Side-chain chemistry of a minibinder against thiol peroxidase

A surface that mixes acidic, basic and nonpolar side chains poses a problem of matching. A binder must offer the opposite charge to each charged patch and cover the nonpolar ones without stranding polar groups away from water. This site on a thiol peroxidase from Lactobacillaceae set that problem for a helical minibinder of 72 residues. Nothing here was measured experimentally; all structures and binding effects were computed predictions.

Target sequence: MKVIAGGKEVSLVGNPPKIGQEMPHFKLTDAQGNRVKTRDFGGQLTLFSVIPDINTRVCSIQTKYFNQAMNQYATVRFVTVSTNTIAEQAAWCAAEGAENMEMMSDKEESFGYEMGLLIPQTGNLARSIYICDANKQIVYAQIVENQSDEPNYQAALAKLTELQAK

Starting binder: SLEAQVARHDRFQEDRRRVKERVRRTDDRRARRIRARAAARGITVEEAVDDDWDELFDELLELQKRQRRLEQ

In silico complex, binder last:
Amino acid sequence: MKVIAGGKEVSLVGNPPKIGQEMPHFKLTDAQGNRVKTRDFGGQLTLFSVIPDINTRVCSIQTKYFNQAMNQYATVRFVTVSTNTIAEQAAWCAAEGAENMEMMSDKEESFGYEMGLLIPQTGNLARSIYICDANKQIVYAQIVENQSDEPNYQAALAKLTELQAK
Amino acid sequence: SLEAQVARHDRFQEDRRRVKERVRRTDDRRARRIRARAAARGITVEEAVDDDWDELFDELLELQKRQRRLEQ
């Protein structure tokens, strides 16, 4: 699969999973340094806010957006995923006062590889939004074609609202 | 090349999928060991296969990172 980064077409490491597929196995590191695997998700709707680099403008906007939006979705787990280190993510959270968002580090690139979202040239994840249900089935997927653009936030939240009404 | 890297990723995912399918369909020594491990850990058979592949994943990712550094 290809996306646009820095005005150029670049390839992802693989083909990201689609709606109807199960979330692939991956390993992430949480803010406390604990290993978090795919099997540690489930039991509730989970939104994955996937960003290239937390220390860039659009990634910061996306993360702040979901940090505020999650207050309207108390039963949904919101996580941000990037290849940033735990220290970089913690510094961003402290600077922005973002205390509610779960930050997940993919510094080891397991999530990026397994989800097919890694951009090998940069070591960044392609900007995207994934939602999985309580059984870890993918029910929403948005991969942003031009990495400089914000995602369609309203489409993602509309999907969450639809799923909560059931 | 990027094409070769995508092909390697696809083969790796396909091979793991085949192991999961084999464990579901057979009762050979490997399948029995994986099922026993899953039961002992309180996880699914698929999760036990994924744990078996975690070390292989780390080696693949490290090789890929090394290749990217050499290409820069």

At the start, binder helices 1 and 3 both lay against target Y113. Helix 1 also reached target E114, while aspartates on helix 3 paired with target K27, K37 and R39. Each mutant was compared with the parent sequence, meaning the best design up to that point. All swaps were in the binder, and target residues are identified as such.

1. The first mutant combined L2F in helix 1 with R68Y in helix 3. L2 had grazed target S11 and P120, and R68 had grazed target E109 and P120. Taken together, the swaps were predicted to favor binding, and the mutant became the parent sequence. The binder shifted, with F2 resting against target S11, L12 and P120, while Y68 found no lasting partner. The added packing of the phenyl ring may have helped, although the two swaps were not separated.

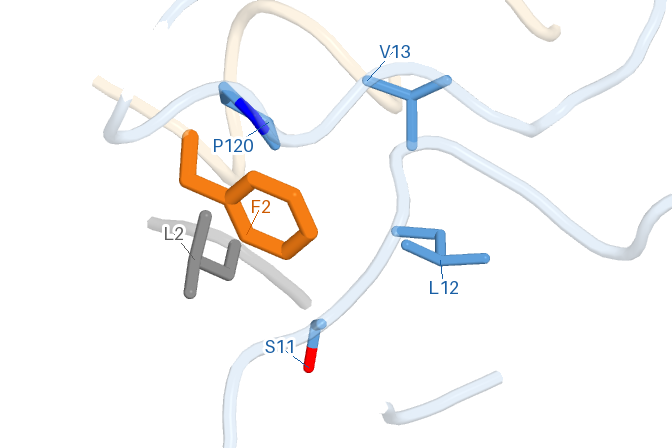
L2F near target S11, L12, V13 and P120, with the old side chain gray, the new one orange and target residues blue. Each close-up shows one of several predicted models, with close polar atoms joined by dashes; the discussion ignores those that don't recur across predictions.

2. F57D replaced a helix 3 ring that lay against target E109, S110 and Y113. The predicted verdict was much worsened binding, so F57 stayed. The mutant could not be placed reliably on the target. A likely explanation is that aspartate both removed a broad nonpolar surface and brought negative charge near target E109.

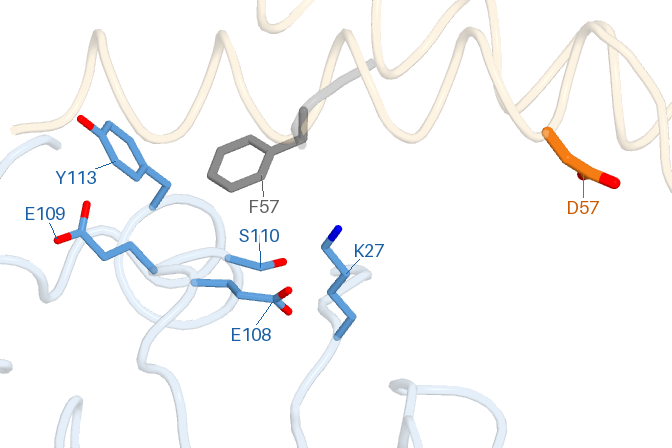
F57D laid onto the parent's pose, with target K27, E108, E109, S110 and Y113.

3. R16K changed the helix 1 arginine that formed a salt bridge with target E114. Following this swap, predicted binding was essentially unaltered, and the parent sequence was kept. K16 made only glancing contact with target H25 and E114. Lysine is shorter than arginine but equally charged, so general attraction to the glutamate may have sufficed without a close ion pair.

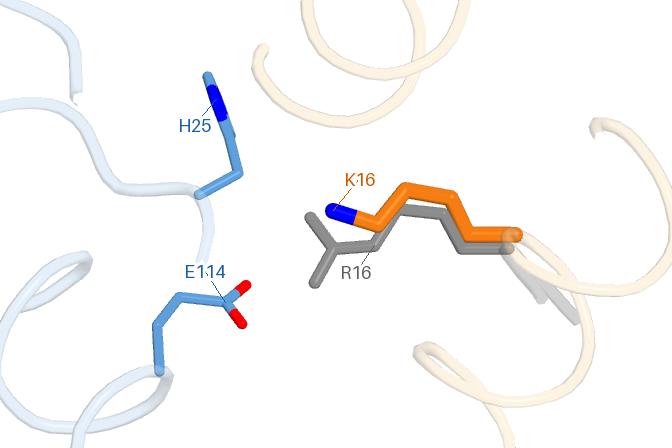
R16K beside target H25 and E114.

4. F2V exchanged the ring resting on target S11, L12 and P120 for a small, branched side chain. The complex was predicted to hold together far less tightly than the parent's, and F2 remained. No dependable binding arrangement emerged. Valine is shorter than both leucine and phenylalanine, so reach toward these target residues probably mattered at this end of helix 1.

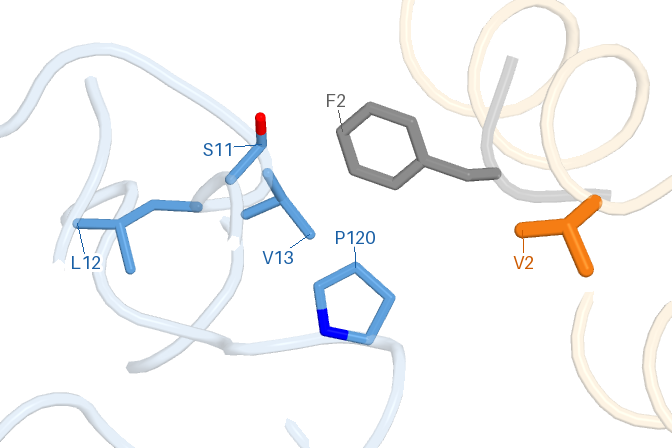
F2V laid onto the parent's pose, with target S11, L12, V13 and P120.

5. H9L came with Y68R, which restored the starting arginine. H9, on helix 1, had touched target Y113 and hydrogen-bonded to its backbone; Y68 had no stable contact. As a pair, the swaps appeared in the model to favor binding, and both were carried forward. In a shifted pose, L9 lay against target Y113, while R68 formed a salt bridge with target E109, bonded to the backbone of target P120 and leaned on target P120 and Q121. Binder D54 and D58 gained salt bridges to target K27 and R35, respectively, and F2 left target S11 and L12. Either swap, or the repositioning, could have supplied the gain.

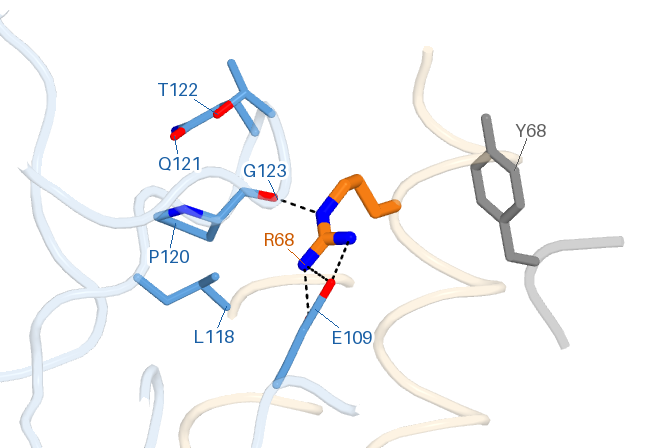
Y68R with the old binder laid onto the new pose, near target E109, L118, P120 and Q121.

6. L9A shortened the leucine against target Y113, and Q72R replaced the terminal glutamine that hydrogen-bonded to the backbone of target Q121. The computed verdict was worsened binding, and neither swap was kept. The binder moved, neither new side chain held a contact, and F2 lost target P120. Alanine was probably too short to cover the tyrosine, but the missing terminal hydrogen bond could also have contributed.

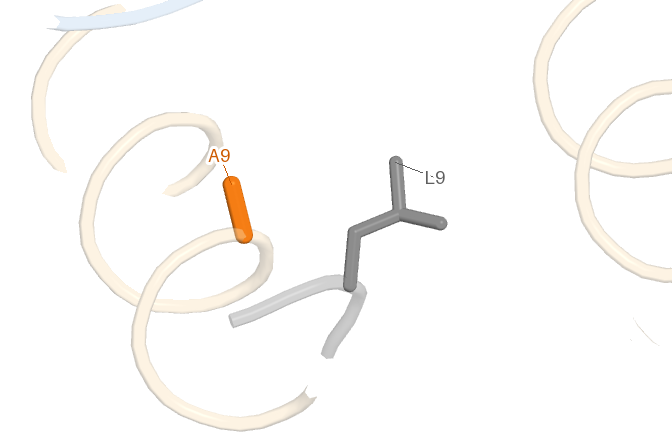
L9A with the old binder laid onto the new pose and no target residue close enough to draw.

7. Q64L replaced a helix 3 glutamine that both touched and hydrogen-bonded to target Y113. Following the swap, predicted binding was enhanced, and L64 entered the parent sequence. The leucine only brushed target L118, so the contacts did not explain the gain. Possibly its preference for helices helped, or a nonpolar group was cheaper than an amide to withdraw from water.

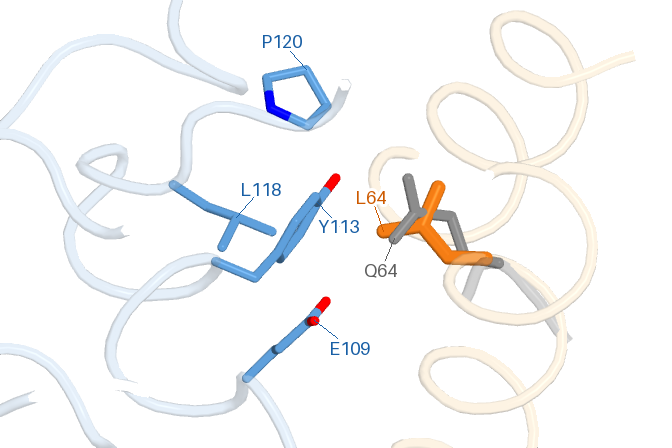
Q64L among target E109, Y113, L118 and P120.

8. D10A and Q13K both changed helix 1. D10 had hydrogen-bonded to target Y113, while Q13 had touched that tyrosine and hydrogen-bonded to target E114. This mutant was predicted to bind more tightly than the parent sequence, and replaced it. A10 made no persistent contact, whereas K13 lay along target E114 and bonded to its backbone. Binder Q72 also gained a hydrogen bond to the backbone of target P120. Removing an acid and adding a base plausibly suited the nearby glutamate, though each swap's share was unresolved.

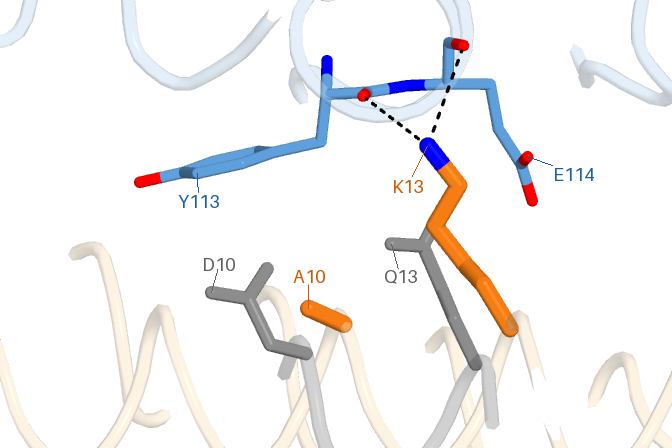
Q13K and D10A beside target Y113 and E114.

9. L61H put a polar ring on helix 3, where leucine had contacted target E109, S110 and Y113. Taken on its own, it appeared binding-neutral in the prediction, and L61 was retained. H61 lay against target E108 and E109, hydrogen-bonding to the backbone of the former and also to the latter. Meanwhile, binder K13 lost its hold on target E114. The new polar contacts may simply have balanced what was given up.

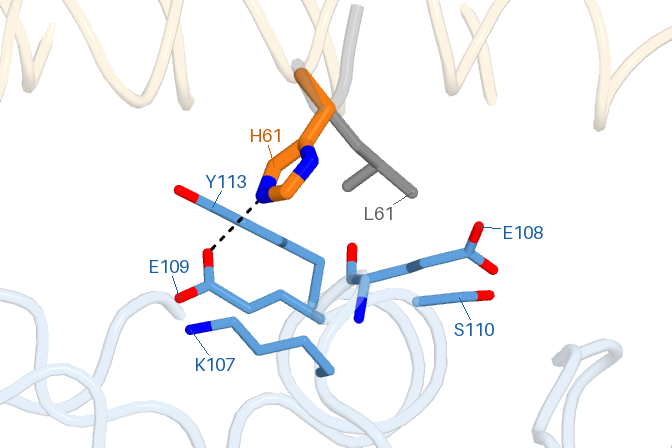
L61H with target K107, E108, E109, S110 and Y113.

10. R16M removed the charge from a residue that touched target H25 and paired with target E114. The verdict on predicted binding was that it worsened, so R16 stayed. Methionine found no regular partner, and binder D54 and D58 lost their salt bridges to target K27 and R35. Since lysine had been tolerated, positive charge seemed more important here than a long, flexible chain alone.

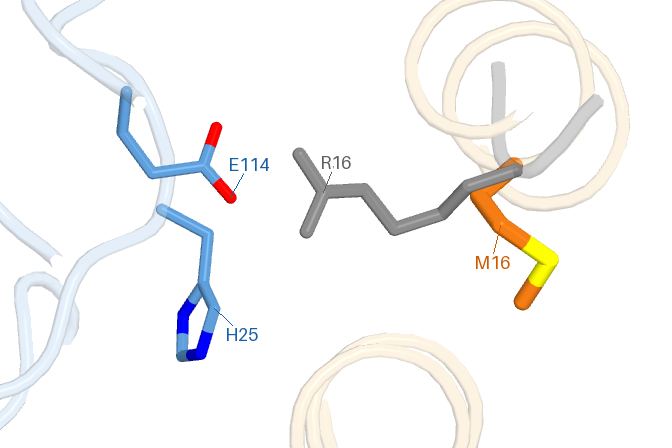
R16M beside target H25 and E114.

11. D51N and R68E altered two charges on helix 3. D51 had formed salt bridges with target K37 and R39, and R68 had engaged target E109 and P120. Following these swaps, predicted binding was greatly reduced, and both were dropped. N51 merely skimmed target K37, and E68 skimmed target Y113 and P120. Neutralizing one charge and reversing the other probably loosened two widely spaced attachments, but the cost could not be divided between them.

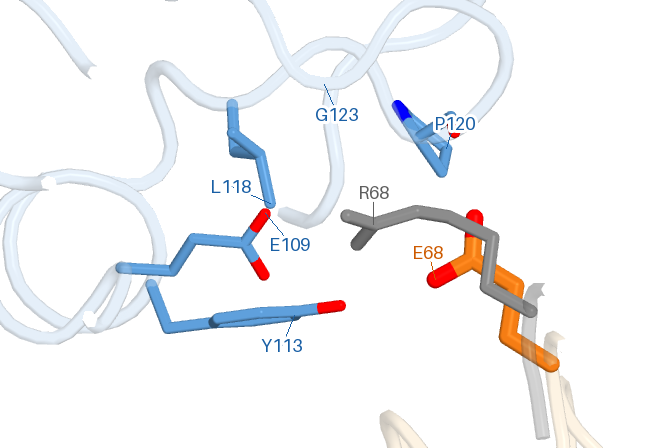
R68E near target E109, Y113, L118, P120 and G123.

12. K13Y replaced the lysine that lay along target E114 and bonded to its backbone. The mutant was expected to bind less tightly than the parent sequence, which was kept. Y13 still touched target E114 and now bonded to the backbone of target Y113, while binder D58 lost its salt bridge to target R35. Similar local contacts with a poorer outcome suggested that lysine's charge had been useful.

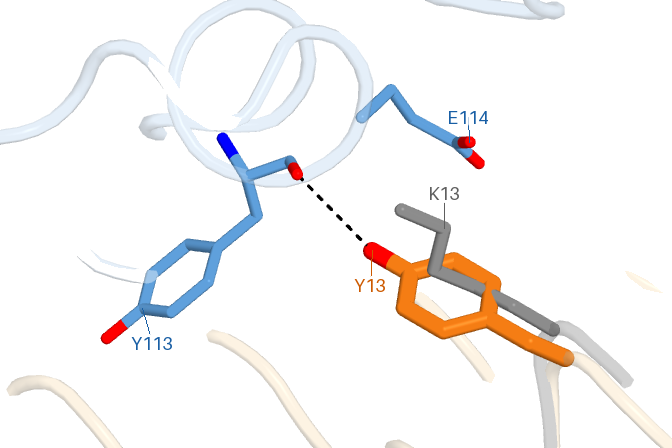
K13Y beside target Y113 and E114.

13. K65R exchanged one base for another on helix 3, where lysine had touched target E109 and hydrogen-bonded to the backbone of target K107. By itself, the swap was predicted to be roughly binding-neutral, and it was not adopted. R65 bonded to the backbone of target E108 instead and rested on target E108 and E109. Either cation apparently suited this acidic loop.

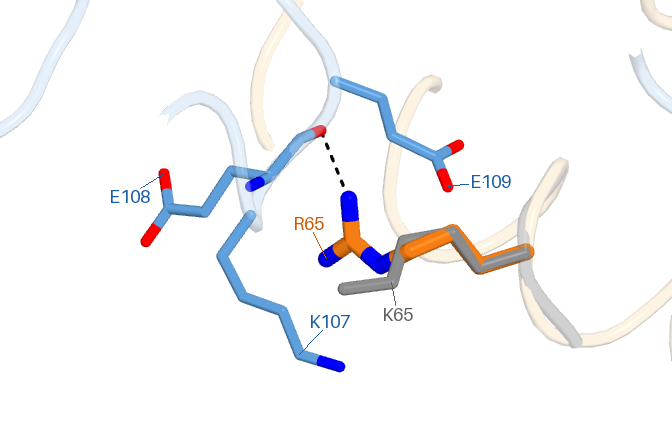
K65R with target K107, E108 and E109.

14. K13Q and R16W replaced both helix 1 bases that contacted target E114, of which R16 also touched target H25. The modelled verdict was worsened binding, and the parent sequence stood. Q13 hydrogen-bonded to target E114, but W16 settled on nothing, and binder D54 and D58 lost salt bridges to target K27 and R35. The result fitted a preference for positive charge near that glutamate, without isolating either swap.

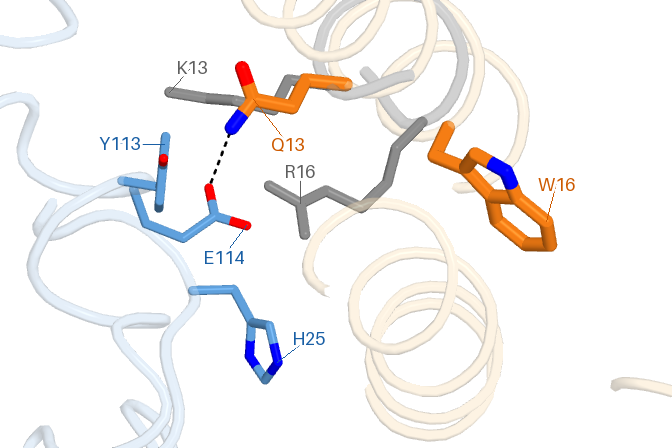
K13Q and R16W with target H25, Y113 and E114.

15. E47Q was paired with Q72H. E47, on helix 3, had lain against target R39 and formed a salt bridge with target K136; Q72 had bonded to the backbone of target P120 and Q121. Following the swaps, computed binding was reduced, and neither was retained. Q47 still touched target R39 and H72 touched target Q121, but the salt bridge and hydrogen bonds were gone. Packing alone probably could not replace one or both kinds of polar interaction.

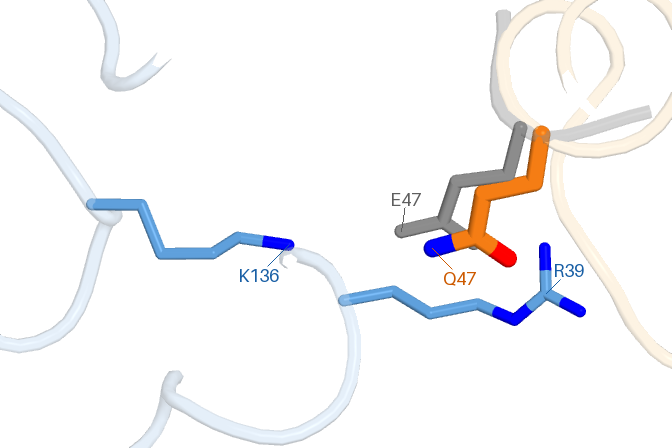
E47Q beside target R39 and K136.

16. L63F and L64Q changed neighbors on helix 3. L63 had no consistent target contact, while L64 by now lay against target Y113. The mutant was predicted to bind far less tightly than the parent sequence and was set aside. F63 remained unengaged and Q64 still touched the tyrosine, but binder D54 and D58 lost salt bridges to target K27 and R35. The local contacts explained little. The direction agreed with the preference for leucine in mutant 7, although L63F may have added to the loss.

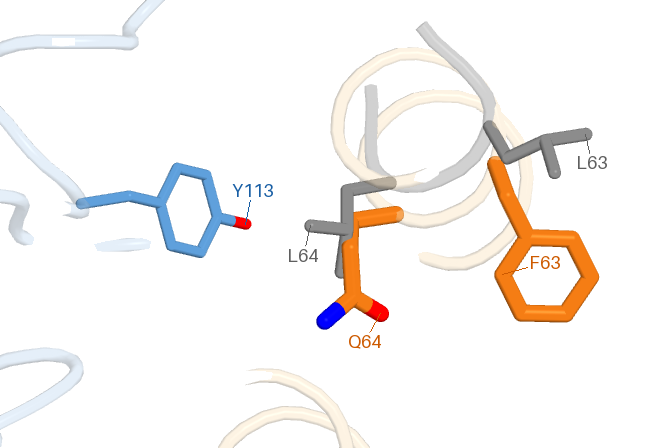
L64Q and L63F with target Y113.

The best design overall was mutant 8, which carried L2F, H9L, D10A, Q13K and Q64L relative to the start. It was predicted to bind far better than the starting binder, and its interface was modelled with confidence.

Final binder: SFEAQVARLARFKEDRRRVKERVRRTDDRRARRIRARAAARGITVEEAVDDDWDELFDELLELLKRQRRLEQ

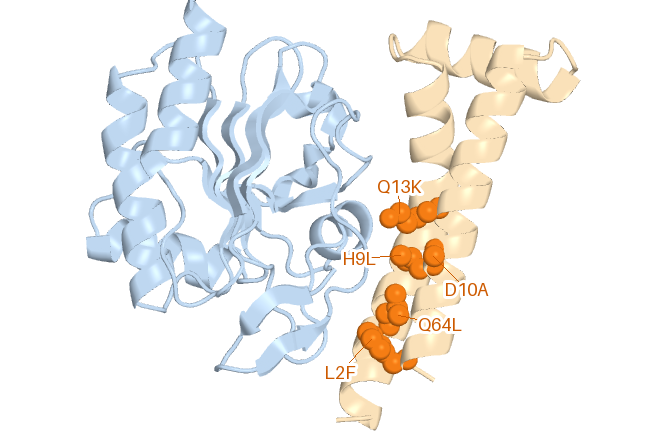
The final complex, with the target pale blue, the binder pale orange and side chains that differ from the start as orange spheres.

The predictions favored a nonpolar center with complementary charges around it. At the center, binder L9, L61 and L64 covered target Y113, with F57 alongside, while a large side chain, F2, reached target P120. Histidine was tolerated at binder position 61, so the center did not have to be entirely nonpolar.

Around it, the favored design presented the acids E47, D51, D54 and D58 to the basic patch of target K27, R35, K37, R39 and K136. It placed bases at positions 13 and 16 toward target E114, and at 65 and 68 toward target E109, with lysine and arginine about equally suitable at 16 and 65. The amide of binder Q72 added hydrogen bonds to the target's backbone at P120 and Q121.

Single swaps argued against aspartate at binder position 57, a small side chain at 2, glutamine at 64 and uncharged replacements at 13 or 16. Paired swaps argued, less directly, against shortening L9, neutralizing E47 or D51, reversing the charge of R68 or replacing Q72.